The starting design is a 123-residue nanobody set against the β-strands and adjoining loops of the ATP synthase epsilon chain from Mucispirillum.

Target sequence: MADKLFLELVSPEKLLVSSEVDNVFAVGLCGAFGLYPDHSPFCTELVPCVLTYAIGQETFKVIVSKGFLAVADNKVNVLVEKAVYVKDIDAAKIKAEYDVLSAELAGEIADNDIRREKETALKFCETALNN

Starting design: QVKLEESGGGSVQAGGSLRLSCAASGHTFGIGLMGWFRQVPGKEREGVARIFVSSGATWYADSVRDRFTISQDNAKNTVYLQMNSLKLEDTAIYYCTLIYFNLGRRSPMEYVWGQGTQVTVSS

Predicted structure:
Amino acid sequence: MADKLFLELVSPEKLLVSSEVDNVFAVGLCGAFGLYPDHSPFCTELVPCVLTYAIGQETFKVIVSKGFLAVADNKVNVLVEKAVYVKDIDAAKIKAEYDVLSAELAGEIADNDIRREKETALKFCETALNN
Amino acid sequence: QVKLEESGGGSVQAGGSLRLSCAASGHTFGIGLMGWFRQVPGKEREGVARIFVSSGATWYADSVRDRFTISQDNAKNTVYLQMNSLKLEDTAIYYCTLIYFNLGRRSPMEYVWGQGTQVTVSS
């Protein structure tokens, strides 16, 4: 008689989360949202954001890049291009990546897809540095 | 129903190269994570390399970084693992894997494994 969701969060590196959780919060194309048990079926593209989930009184925060989230039958599945727990962030490494991307985006980038990829990567770095 | 067709394994001397291929059929969402795990008999499977097929984002295990390269051919729904500078410890069964969303199922994410391809590195 679950008052829980089951969260799976997958990145190219690993299955980062596979656990019962109380709720999940993230940011999609239409804005921030929260998922609780018995949420109706829902699917969205994610933007770079902090994905938050709770287990009891503990709150866990994961910086995620773009990807997808779907919920059905109390199962939340998240597939993202990059994910790192806030507690595991290497701030110096992220700051270095941020500076490189910022400099590249200040210049000319002819391919619009390449520019968008760099903007997404910059947003990931910003999100990580502000948490 | 997605199926994975694997090819490219075999035997090679240490220092040599091999290229694995994995083609997905029936994949419909454009969002998926493909790659390889490997297993030495008697040991747990370990991830080798993976690619997020929509963007080309990649990951490599530390043991293979700089020696293996994963790439994709979107026109053929195929990913490749180029394995260079092979070592004895690279000997294993290599399994192609795919994780993708399938909205027609109760669980929205599906995991697919290939049958495995033997890679043998000899001295």

Numbering runs sequentially along each chain, without an antibody scheme. From CDR1, Ile31 rests on target Phe68, and Leu33 on target Pro12 and Leu79. From CDR2, Phe52 lies along target Leu79, Val80 and Glu81, Ser55 hydrogen-bonds to that glutamate, and Trp59 covers target Pro12 and Glu13. CDR3 places Phe101 against target Phe68, Ala70, Asn77 and Leu79, while Arg106, Met109 and Tyr111 make polar links to target Asp73, Asn77 and Glu8, respectively. All structures and effects on binding described here are computed, not measured.

## Trial 1: I31V

With I31V, computed binding goes up. Valine, one carbon smaller, rests against target Phe68 as isoleucine does, so the contacts do not explain the gain. The variant becomes the baseline, the best design so far, on which the next substitution is made.

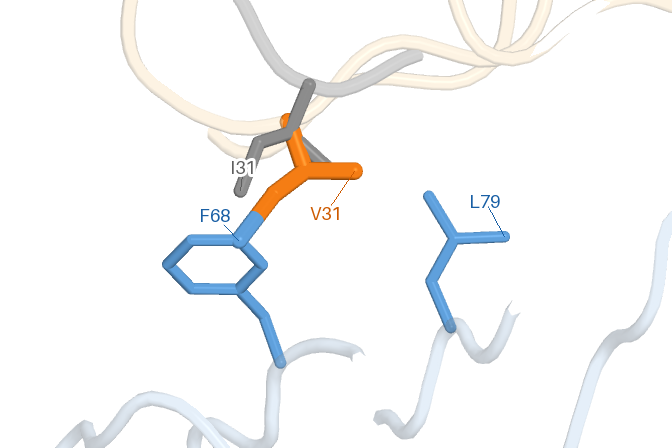
I31V beside target Phe68 and Leu79, with the old side chain gray, the new one orange and target residues blue. Throughout, dashed lines are the polar contacts of just the one model drawn; the text counts only contacts that most of the models share.

## Trial 2: L33V

L33V sends computed binding sharply down. Leucine spans target Pro12 and Leu79, whereas the valine variant cannot be placed reliably on the target. Shorter reach may matter in this particular background. The baseline keeps Leu33.

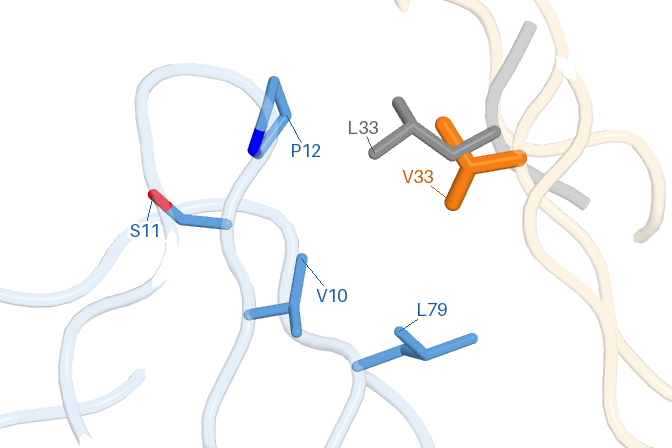
L33V with target Val10, Ser11, Pro12 and Leu79.

## Trial 3: F52Y

Computed binding is about the same after F52Y. The ring still lies along target Leu79, Val80 and Glu81, and the tyrosine adds a hydrogen bond to the Leu79 backbone. However, contact with target Pro12 disappears, as does the salt bridge from binder Arg106 to target Asp73. Gains and losses may cancel, and the substitution is not kept.

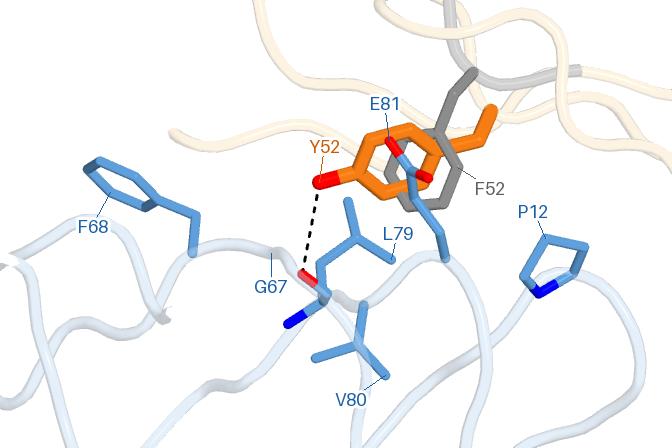
F52Y with target Pro12, Phe68 and Leu79 through Glu81.

## Trial 4: F52V

When F52V is made, computed binding goes down steeply. No dependable bound arrangement emerges. Valine probably cannot cover the stretch from target Pro12 to Glu81 that the broad aromatic ring occupies, and Phe52 stays.

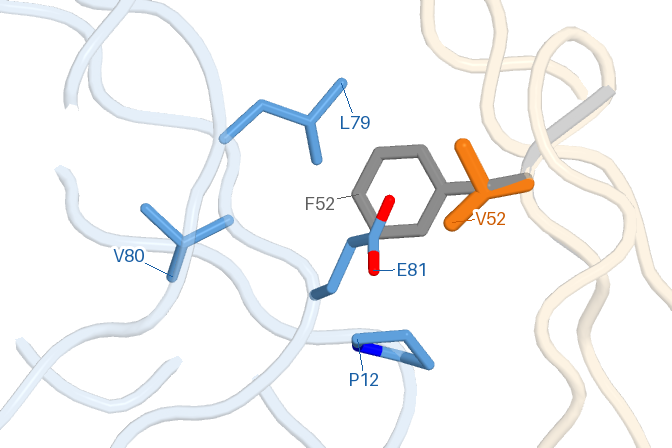
F52V laid onto the earlier design's pose, with target Pro12, Leu79, Val80 and Glu81.

## Trial 5: L33I and I51V

Together, L33I and I51V bring computed binding up. Isoleucine branches closer to the backbone than leucine, and position 33 trades target Leu79 for Val10 and Ser11 while keeping Pro12. Binder Val51 only grazes that proline, where Ile51 has no steady contact. Elsewhere, binder Met109 gains target Glu8 and Leu79. The trial does not separate the two substitutions, and both enter the baseline.

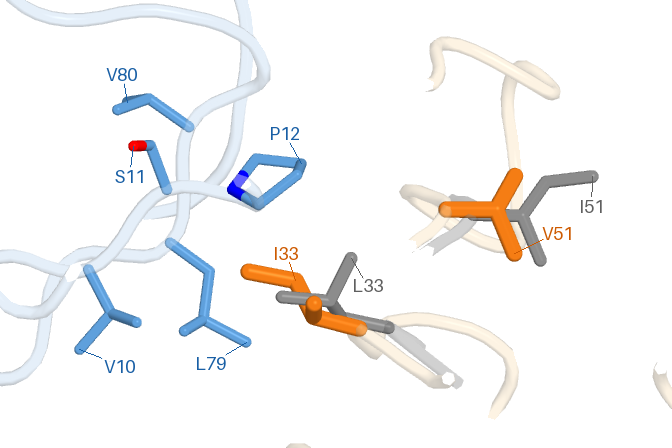
L33I and I51V with target Val10, Ser11, Pro12, Leu79 and Val80.

## Trial 6: W59K and I99L

Computed binding goes far down with W59K and I99L. In the baseline, Trp59 covers target Pro12 and Glu13, while Ile99 just brushes target Val10 and Leu79. The variant's placement is uncertain. Losing a ring against proline is a plausible cause, but either substitution could contribute, and neither is kept.

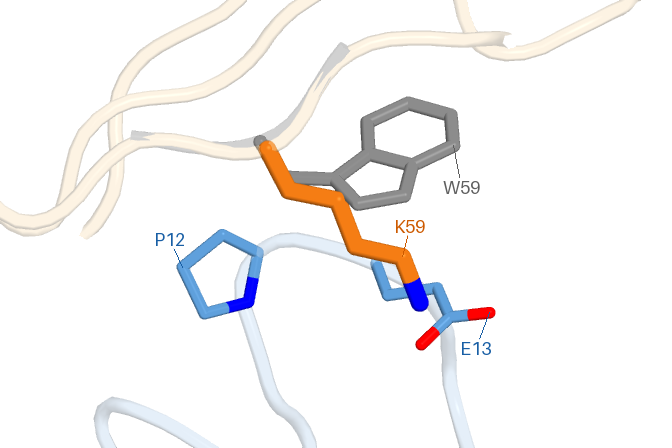
W59K laid onto the earlier design's pose, with target Pro12 and Glu13.

## Trial 7: M109W

M109W drives computed binding down by a large margin. Tryptophan retains methionine's contacts with target Glu8, Asn77 and Leu79, adds Val10 and Val78, and hydrogen-bonds to Glu8. These contacts do not account for the loss, though the rigid ring may be costly to accommodate. Met109 remains.

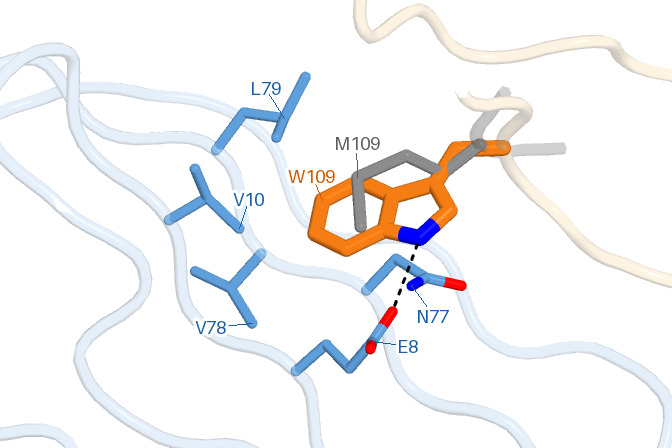
M109W with target Glu8, Val10 and Asn77 through Leu79.

## Trial 8: W59L

With W59L alone, computed binding goes down heavily. The variant has no trustworthy pose. Aromatic faces pair well with proline rings, so hydrophobicity alone is probably insufficient to replace tryptophan over target Pro12 and Glu13. The baseline retains Trp59.

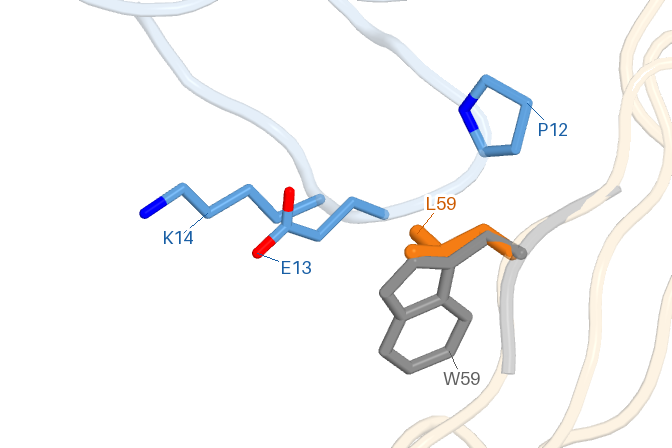
W59L laid onto the earlier design's pose, with target Pro12, Glu13 and Lys14.

## Trial 9: F52V on the current baseline

F52V, now alongside Ile33 and Val51, again takes computed binding far down. Phenylalanine's packing against target Pro12, Leu79, Val80 and Glu81 gives way to an uncertain placement. Since tyrosine is tolerated and valine fares badly in both backgrounds, the position appears to need a large ring. Phe52 is retained.

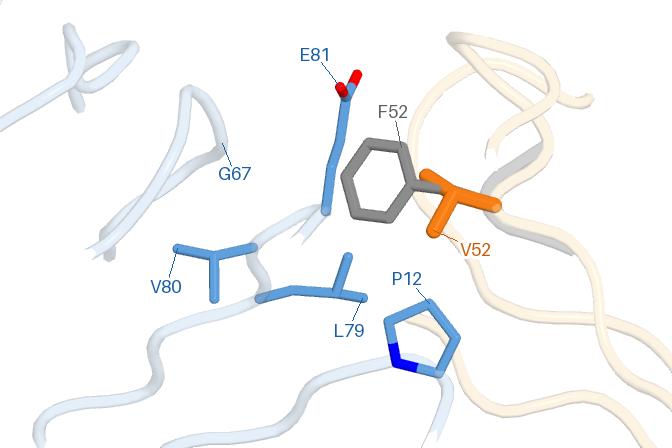
F52V with target Pro12, Gly67 and Leu79 through Glu81.

## Trial 10: S55D

Computed binding goes down with S55D. Serine hydrogen-bonds to target Glu81, whereas aspartate brings a negative charge close to it. A salt bridge forms with target Lys66, but apparently does not repay the repulsion and the lost hydrogen bond. Ser55 stays in the baseline.

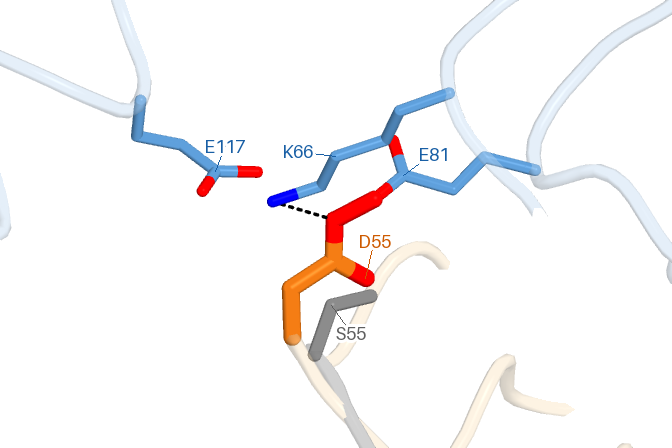
S55D with target Lys66, Glu81 and Glu117.

## Trial 11: F101L

F101L leaves computed binding essentially unchanged. Leucine keeps target Phe68, Asn77 and Leu79 but gives up Leu69 and Ala70, while binder Ile33 picks up target Leu79. A sizeable nonpolar side chain seems sufficient here, with or without a ring. The baseline continues with Phe101.

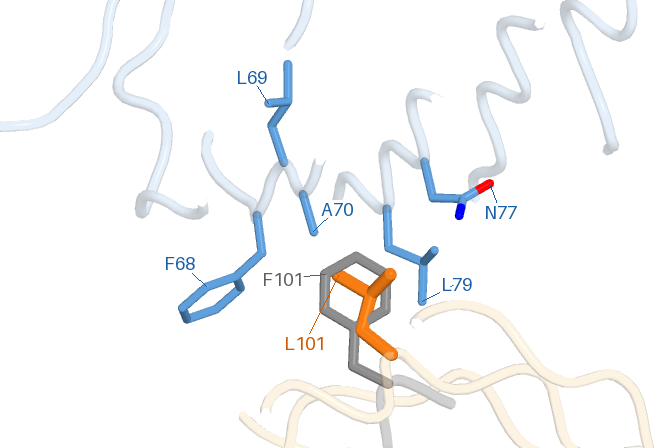
F101L with target Phe68, Leu69, Ala70, Asn77 and Leu79.

## Trial 12: R106Y

After R106Y, computed binding goes up. Despite its salt bridge in the starting design, the arginine by now only skims target Ala72 and Asp73. Tyrosine settles against target Pro41, Phe42, Cys43 and Ala72, a largely nonpolar patch that probably suits a ring better than a charged group.

Other contacts appear too: binder Val31 reaches target Leu79, binder Arg50 hydrogen-bonds to the backbone of target Glu13, and the backbone of binder Ser107 bonds to target Asn77. Tyr106 joins the baseline.

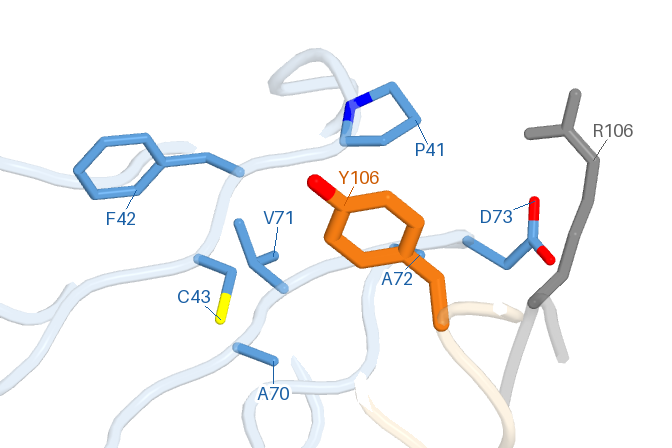
R106Y with target Pro41 through Cys43 and Ala70 through Asp73.

## Trial 13: I33L and Y106Q

Pairing I33L with Y106Q pulls computed binding far down. Glutamine leaves the patch around target Phe42 and scarcely reaches Ala72 and Asp73. Leucine exchanges target Val10 and Ser11 for Leu79. Binder Val31 and Phe52 also lose target Leu79 and Phe68, respectively, and binder Arg50 loses its bond to target Glu13. This trial cannot apportion the cost, and both substitutions are dropped.

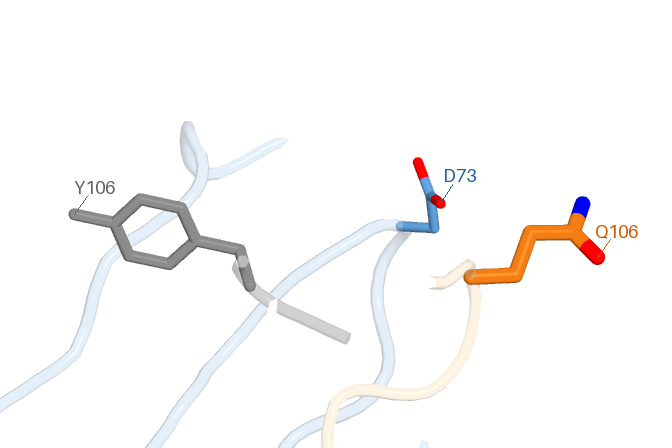
Y106Q near target Asp73, with the old binder laid onto the new pose.

## Trial 14: R50Y

Computed binding goes down sharply with R50Y. Arginine lies against target Pro12 and hydrogen-bonds to the backbone of Pro12 and Glu13, while the tyrosine variant finds no convincing pose. A stiff ring with one hydroxyl probably cannot replace a flexible side chain bearing several donors. Arg50 remains.

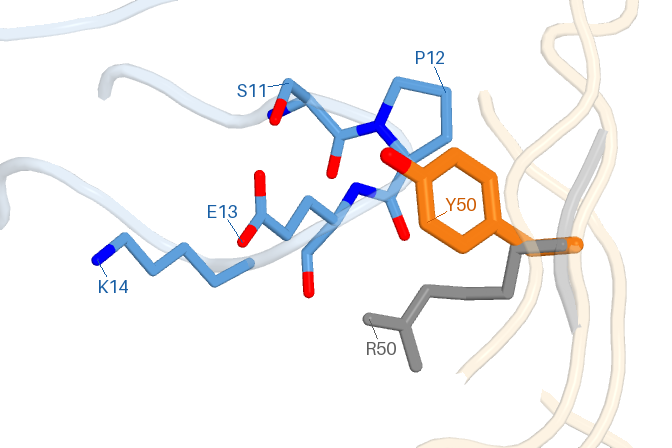
R50Y laid onto the earlier design's pose, with target Ser11 through Lys14.

## Trial 15: I33L

On its own, I33L sends computed binding far down. Leucine again touches target Pro12 and Leu79 but leaves Val10 and Ser11, and binder Val31, Arg50 and Phe52 lose the same contacts as in trial 13. Those losses therefore do not require Y106Q. Moving one branch point appears to disturb the fit of neighbouring residues, and the baseline keeps Ile33.

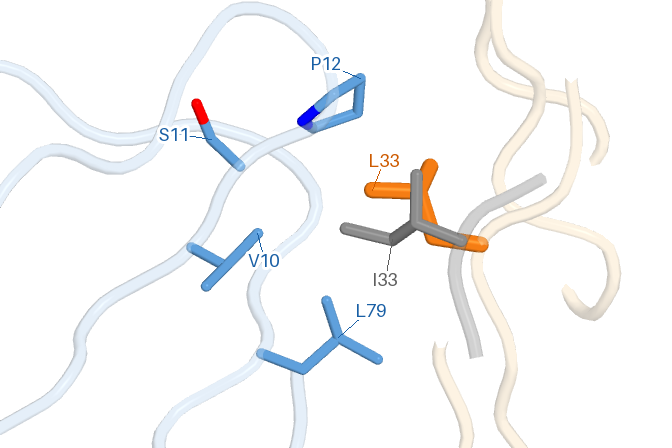
I33L with target Val10, Ser11, Pro12 and Leu79.

## Trial 16: I33V

With I33V, computed binding holds roughly level. Valine keeps target Pro12 but loses Val10 and Ser11, so those contacts alone cannot explain isoleucine's advantage over leucine. This background may favor the β-branching that valine and isoleucine share. Yet valine fares far worse than leucine in trial 2, suggesting that the preference depends on the surrounding sequence. The baseline is unchanged.

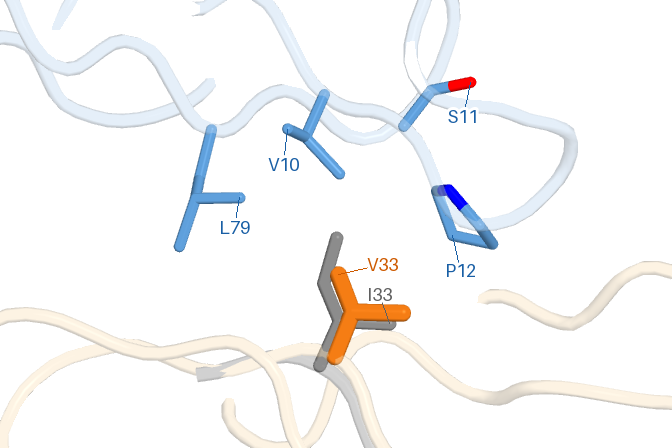
I33V with target Val10, Ser11, Pro12 and Leu79.

## The resulting design

The best design is that of trial 12, carrying I31V, L33I, I51V and R106Y. Its computed binding is far above that of the start, and its interface is predicted with confidence.

Final sequence: QVKLEESGGGSVQAGGSLRLSCAASGHTFGVGIMGWFRQVPGKEREGVARVFVSSGATWYADSVRDRFTISQDNAKNTVYLQMNSLKLEDTAIYYCTLIYFNLGRYSPMEYVWGQGTQVTVSS

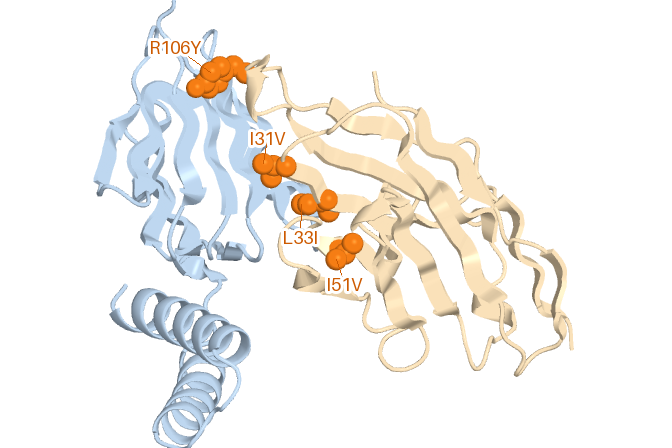
The whole final complex, with the target pale blue, the binder pale orange and side chains that differ from the start as orange spheres.

## What the target favors

The predictions favor a binder that surrounds target Pro12 and covers the nonpolar surface around Phe68 and Leu79. Near the proline, they prefer tryptophan at binder position 59, phenylalanine or tyrosine at 52, and arginine at 50 to bond with the target backbone. Isoleucine suits position 33, with valine comparable only in the final background. Over target Phe68, valine is preferred to isoleucine at binder position 31, while 101 accepts phenylalanine or leucine. Binder Tyr106 extends the interface onto the patch around target Phe42, and binder Ser55 supplies a neutral hydrogen-bond donor for target Glu81.

The same predictions argue against valine at binder position 52, leucine at 59, tyrosine at 50, a negative charge at 55 and, in the final background, leucine at 33. At 109 they favor flexible methionine over bulky tryptophan, even though the larger side chain touches more of the target.